# A nanobody against a bacterial PIN domain

Target, a bacterial PIN domain-containing protein: MSLILDAGALIAVERGDRDTAAVIEAARQQEQRVVFVPAGVVGQVWRGGGRQARLARLLHARGVVVEPLTDIGARAAGVLCGSAGTTDVVDASVVLAARRHRATVVSSDRGDLQILDPRLLLVDC

Starting nanobody: QVQLVESGGGVVQTGDSLMLSCTVSGHISSSYFLGWFRQTPRKQREFVAAISNNIDLTIYGNSVKGRFTVSRDNAKNMVYLRMNSLKPEDTAVYFCAVKDLRLSGLLDPKAYDYWGQGTQVTVSS

Folding the sequences together gives this model.
């Protein structure tokens, strides 16, 4: 199963959480499995400097793909937000990436994502 | 309220294969991790492998990676551990255990709430 990482998952990696790292590594080592990070999620957590070395290593690792938010993708995210009555385009892009890749989301805030899609496959970090 | 029963243990030769089963019954949440742990005398339980029941996520301990495979049959409420290329070092009591579907404590036996009785695996040289 491919993974989608939200901001909570990236923060867990940044602080060295062993369990989150083990799951991401397991996914990276399987053929035909990819760890996707929507670019908006990177924007939520990236600040620069030396304190984010673990996060930098993750984002450049083989089998990890940072997906840009295209105009087509942004419009789809806006429609999903409108349908759900929310304004968080980044959360919507996470949900749409999970649908597109048939992937499981690693998240620390499942409630916000479930408002957008109650059938989303989730694992809590 | 959750009941776990391991089966399939026995005495085998170095290089042999063996399959353990764990039957899961009782009132269990819709989402959980099932972990396999093993214990030798005078040592703490070692993480072997884990599988989620509803997302396609598997994790292996370093000592068994590439030799052991965890799988599930949800229709039968069973989880399997296929052990290939067995070594004398694999001799242990093997336990299945269940925790919630959270990554926190995935590798830690203390985080698992329900345990089976254990099944002995002995690998002769």
């Amino acid at each position: 199963m491919s993974l989608i990482l939200d901001a909570g998952a990236l923060i867990a990696v940044e602080r060295g959480d062993r369990d989150t790292a083990a799951v991401i590594e397991a996914a990276r080592q399987q053929e035909q499995r990819v760890v996707f990070v929507p670019a908006g999620v990177v924007g939520q957590v990236w600040r620069g400097g030396g304190r984010q070395a673990r996060l930098a290593r993750l984002l450049h690792a083989r089998g990890v793909v940072v997906e840009p938010l295209t105009d087509i993708g942004a419009r789809a995210a806006g429609v999903l937000c409108g349908s759900a009555g929310t304004t968080d385009v980044v959360d919507a892009s996470v949900v749409l990436a999970a649908r597109r890749h048939r992937a499981t989301v690693v998240s620390s805030d499942r409630g916000d994502l479930q408002i957008l899609d109650p059938r989303l496959l989730l694992v809590d970090c | 309220q959750v009941q776990l029963v391991e089966s399939g243990g026995g005495v085998v030769q170095t290089g042999d294969s063996l399959m353990l089963s764990c039957t899961v019954s009782g009132h269990i949440s819709s989402s959980y991790f099932l972990g396999w742990f093993r214990q030798t005398p005078r040592k703490q339980r070692e993480f072997v492998a884990a599988i989620s029941n509803n997302i396609d996520l598997t994790i292996y301990g370093n000592s068994v990676k590439g030799r052991f495979t965890v799988s599930r049959d949800n229709a039968k409420n069973m989880v399997y551990l296929r052990m290939n290329s067995l070594k004398p070092e694999d001799t242990a009591v093997y336990f299945c255990a269940v925790k919630d579907l959270r990554l926190s404590g995935l590798l830690d036996p203390k985080a698992y709430d329900y345990w089976g009785q254990g099944t002995q695996v002995t690998v002769s040289s």

The site includes a helical patch around target D19 and V23, the target's C-terminal residues V123 to C125, and its M1 and R33. The nanobody's CDR3 meets D19 and the C-terminus, CDR2 reaches M1, V23 and R33, and CDR1 touches V123. Numbering is sequential along each chain, with no antibody scheme applied.

Nothing here is measured: all structures and effects are predictions. Each design mutates the current lead, the best binder sequence so far, which at first is the starting nanobody.

## CDR3 around target D19

L106M/L107A changes two CDR3 leucines whose backbones hydrogen-bond to target D19, with L106 also packing against it. Following these mutations, predicted binding is greatly reduced. M106 only grazes D19 and A107 has no lasting contact. Both hydrogen bonds are gone, suggesting that these side chains help position the backbone, though their effects cannot be separated.

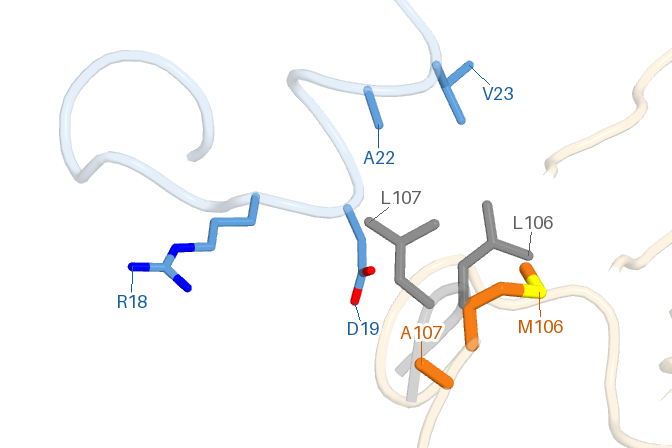
L106M/L107A beside target R18, D19, A22 and V23, with old side chains gray, new ones orange and target residues blue. Here and below, any dashes link polar atoms that lie close in one sampled model; a bond that most other predictions lack is treated as absent in the text.

L106H replaces just the leucine that packs on target D19. This variant is a weaker predicted binder than the current lead. Histidine still rests against D19, but the backbone hydrogen bonds from binder positions 106 and 107 both disappear. The more polar ring probably seats the loop less well.

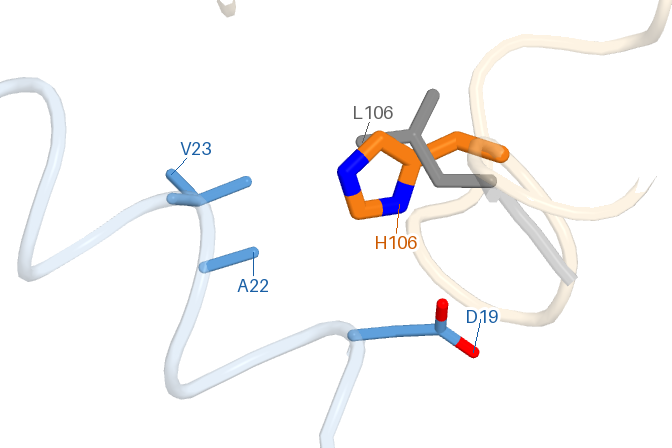
L106H with target D19, A22 and V23.

L106K puts a positive charge at the same position beside target D19. Set against the current lead, its modelled binding is far inferior. Lysine keeps the backbone bond, forms a salt bridge with D19 and bonds to the backbone of target D124. However, binder F33 loses target V123, while I59 and L103 lose target V23. The new polar contacts apparently cannot repay the lost packing and the cost of partly burying a charge.

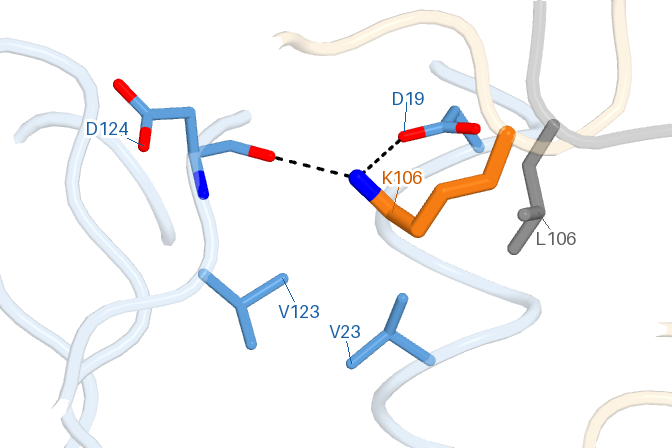
L106K with target D19, V23, V123 and D124.

S104P/D108S alters a CDR3 serine that brushes target D19 and an aspartate with no persistent contact. The pair is predicted to strengthen binding, and this design becomes the lead. P104 packs against target C125, S108 stays out of contact, and binder K65 gains a hydrogen bond to target Q29. Proline may stiffen the loop, and removing a negative charge may suit an acidic patch, but neither mutation is tested alone.

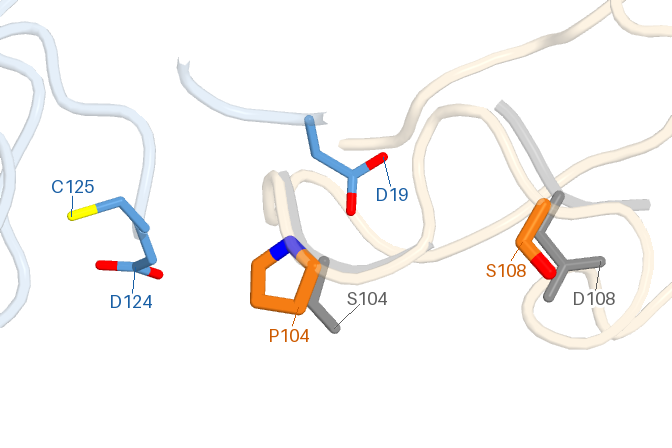
S104P/D108S with target D19, D124 and C125.

## CDR2 and the target's hydrophobic patch

S52M lengthens a CDR2 residue that makes no steady contact. The computed result is a gain in binding over the current lead, so M52 is carried forward. Methionine reaches target V123, plausibly filling space beside a nonpolar surface. Nearby, binder I55 and D56 gain backbone hydrogen bonds to target R33, while D56 gives up its salt bridge to that arginine.

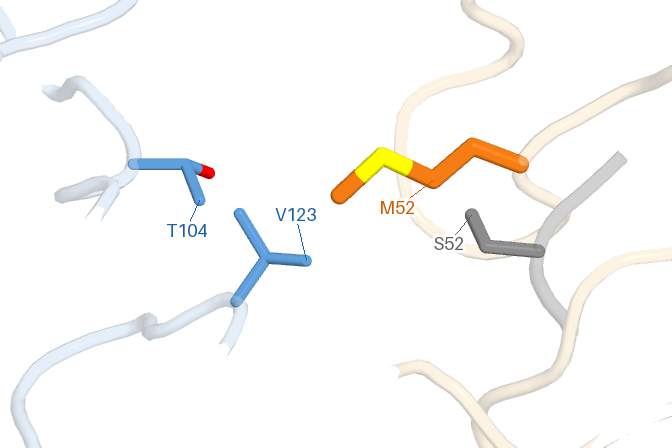
S52M with target T104 and V123.

T58P removes a CDR2 threonine that hydrogen-bonds to target Q30 through backbone and side chain. With this mutation, predicted binding is reduced. Proline barely reaches target A26 and Q30, binder M52 leaves target V123, and I55 loses its bond to target R33. Proline's constrained backbone may distort CDR2.

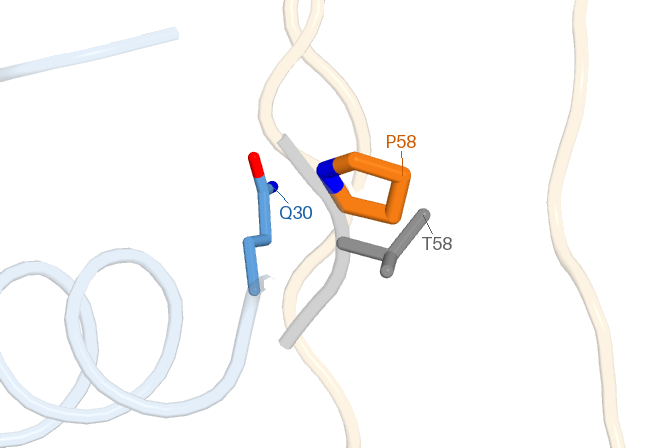
T58P with target Q30.

T58Y/L103I changes that same threonine along with a CDR3 leucine that packs on target T20, V23 and V123 to C125 and pairs backbones with D124. This variant is a stronger predicted binder and becomes the lead. I103 keeps all those contacts and adds target D19, while Y58 only skims A26 and Q30. Isoleucine's branched shape may suit the strand-like pairing, although the credit cannot be assigned. The gain comes despite losing the Q30 bonds and binder L106's backbone bond to D19.

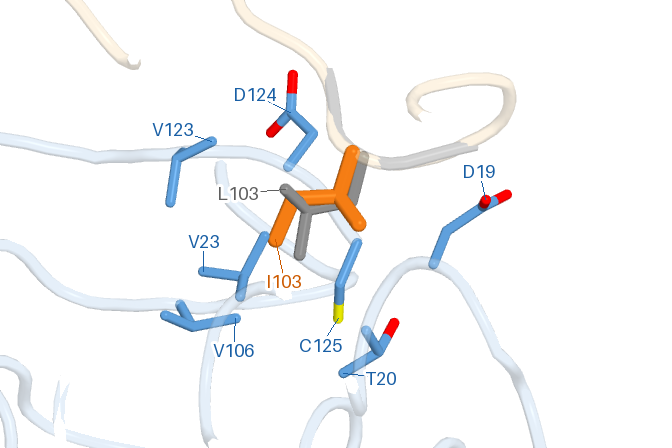
L103I with target D19, T20, V23, V106 and V123 to C125.

Y58T/P109S restores threonine in place of the lightly touching tyrosine and replaces a CDR3 proline with no stable contact. Compared with the current lead, its modelled binding is about the same, and the lead is kept. T58 regains a hydrogen bond to target Q30, while S109 makes no steady contact. That bond seems to be worth little, unless the two mutations offset each other.

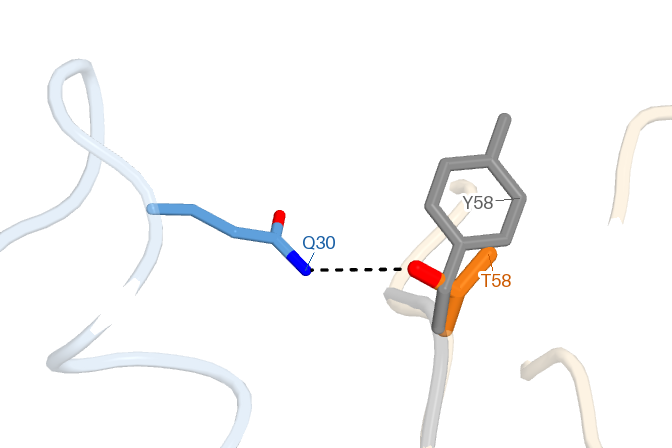
Y58T with target Q30.

## CDR3 and its flanking loops

G105K adds a side chain to the CDR3 glycine whose backbone bonds to target D19. The mutation is predicted to weaken binding sharply. Despite its complementary charge, lysine hardly touches D19. Binder L57 loses target R33, and I59 loses target A22 and A26, as new contacts form elsewhere. The loop probably needs glycine's small size or backbone freedom here.

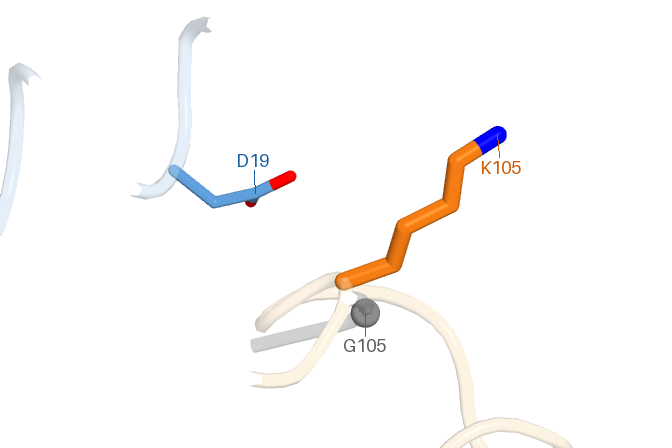
G105K with target D19.

F33Y/I103T changes the CDR1 phenylalanine on target V123 and the isoleucine spanning the target's helix and C-terminus. The computed result is a loss of binding relative to the current lead. Y33 merely grazes target V23 and V123, and T103 barely meets D124, whose backbone now pairs with binder L101. Both mutations bring hydroxyls to a largely nonpolar patch, which may explain the shift.

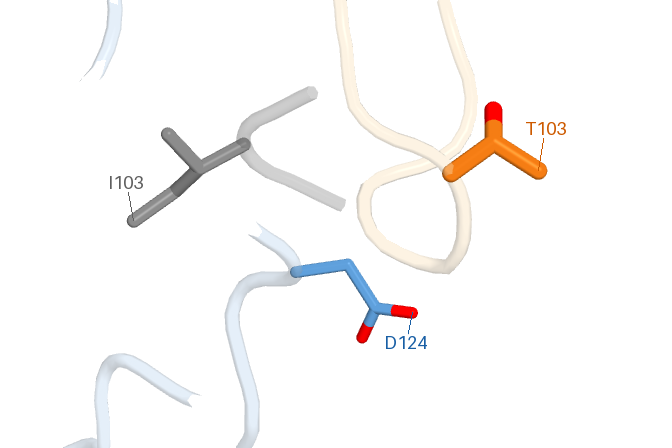
I103T with target D124, the old binder laid onto the new pose.

Y58P/D100P puts prolines at a CDR2 position that skims target A26 and Q30 and a CDR3 position without steady contact. Following these mutations, predicted binding is greatly reduced. The model cannot place this nanobody confidently, so there are no contacts to interpret. Backbone strain is plausible, given the earlier proline at 58, but D100P may contribute too.

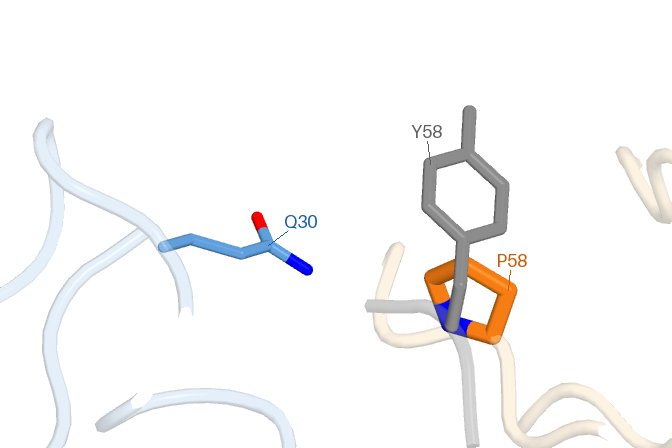
Y58P with target Q30.

I55E/G105E replaces a CDR2 isoleucine that packs on target M1 and backbone-bonds to R33, along with the glycine at target D19. This variant is a much weaker predicted binder than the current lead. E55 keeps M1 but loses the R33 bond, and binder L57 also leaves R33. E105 retains its backbone bond to D19, so contacts explain the loss only partly. Crowding at 105 or repulsion from D19 may add to it.

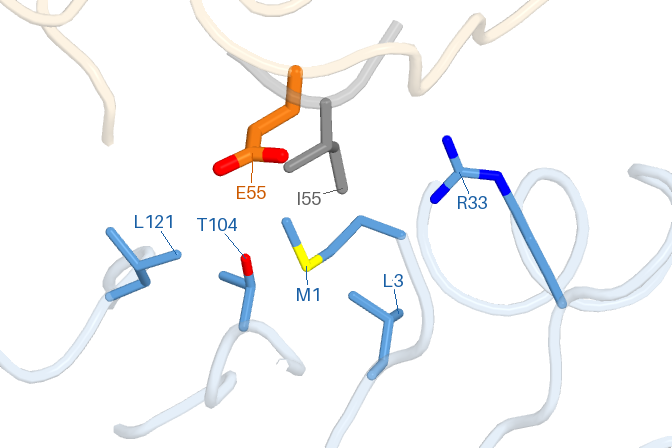
I55E with target M1, L3, R33, T104 and L121.

I59F/I103T enlarges a CDR2 residue resting on target A22 and A26 and again changes the broadly packed I103. Against the current lead, modelled binding is far inferior. No reliable pose emerges. Phenylalanine may be too bulky against the helix, and threonine offers less nonpolar surface, but either could be responsible.

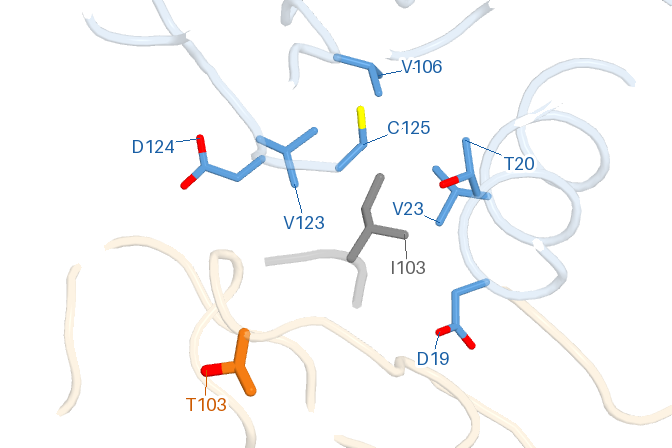
I103T with target D19, T20, V23, V106 and V123 to C125, the variant laid onto the earlier design's pose.

## Side chains facing target D19 and V123

L106D places an acid where binder leucine packs against target D19. The mutation is predicted to weaken binding severely. The model finds no dependable arrangement for the complex. Repulsion between the aspartates is a likely cause, and histidine and lysine already suggest that this position tolerates polarity poorly.

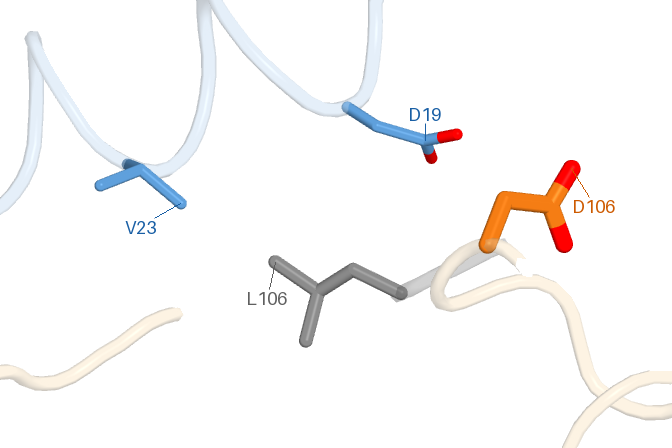
L106D with target D19 and V23, the variant laid onto the earlier design's pose.

D56A/L106F changes a CDR2 aspartate that backbone-bonds to target R33 and the same leucine on D19. The computed result is rough parity in binding with the current lead, which stays in place. A56 keeps the bond, which needs no particular side chain. F106 spreads over target D19, A22 and V23, but binder F33 loses target V123 and L107 loses A22. The ring seems to trade one set of nonpolar contacts for another.

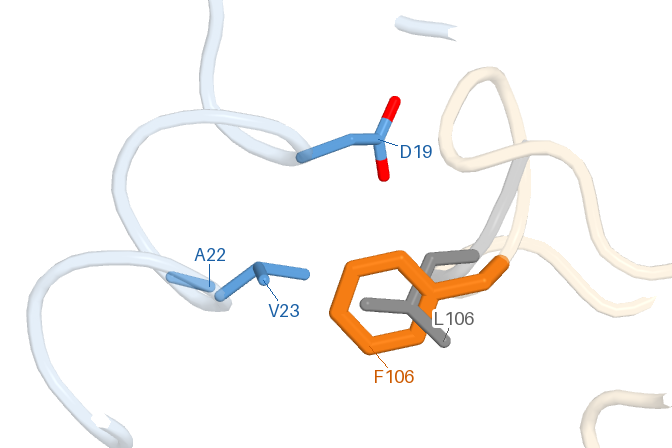
L106F with target D19, A22 and V23.

Y58T/L101S changes the tyrosine skimming target A26 and Q30 and a CDR3 leucine packed on target V123. With these mutations, predicted binding is greatly reduced. T58 makes only faint contact, and S101 just brushes target D124. Binder F33 also loses V123, and I55 and D56 lose their bonds to target R33. Since Y58T appeared earlier in a neutral design, removing the leucine is the likelier cause.

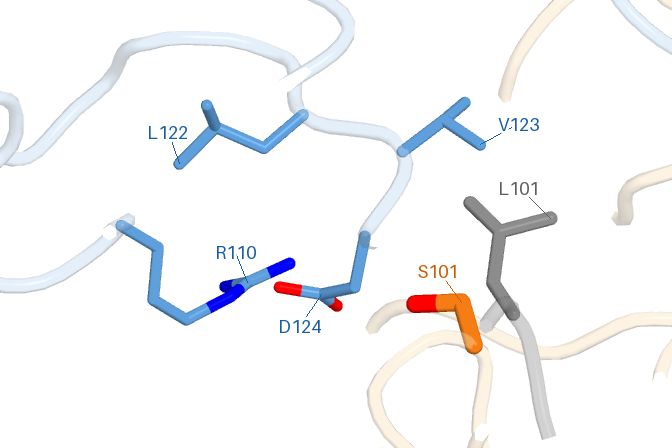
L101S with target R110, L122, V123 and D124.

## The whole interface

The best design overall carries S52M/T58Y/L103I/S104P/D108S. It has a confidently modelled interface and is predicted to bind far better than the starting nanobody.

Final nanobody: QVQLVESGGGVVQTGDSLMLSCTVSGHISSSYFLGWFRQTPRKQREFVAAIMNNIDLYIYGNSVKGRFTVSRDNAKNMVYLRMNSLKPEDTAVYFCAVKDLRIPGLLSPKAYDYWGQGTQVTVSS

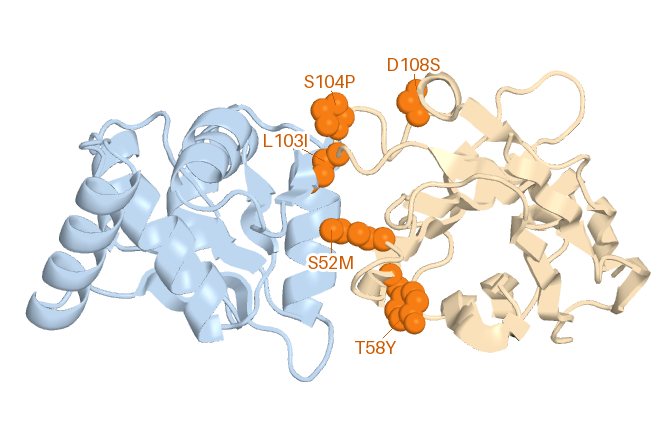
The final complex, with the target pale blue, the binder pale orange and side chains that differ from the start as orange spheres.

The predictions favor nonpolar packing supported by backbone hydrogen bonds. Binder F33, M52 and L101 cover target V123. I103 spans the target's helix and C-terminus while pairing backbones with D124, and P104 rests on C125. At target D19, the preferred arrangement is glycine at binder 105, leucine or perhaps phenylalanine at 106, and leucine at 107, with the backbones of 105 and 107 supplying the hydrogen bonds.

In CDR2, the favored design keeps aliphatic I55, L57 and I59 against target M1 and the helix, with backbone bonds from 55 and 56 to target R33. Position 58 accepts tyrosine or threonine. The predictions argue against proline at 58, charged residues at 105 or 106, and small polar replacements at 101 or 103. A new salt bridge to target D19 is not expected to make up for disturbed packing.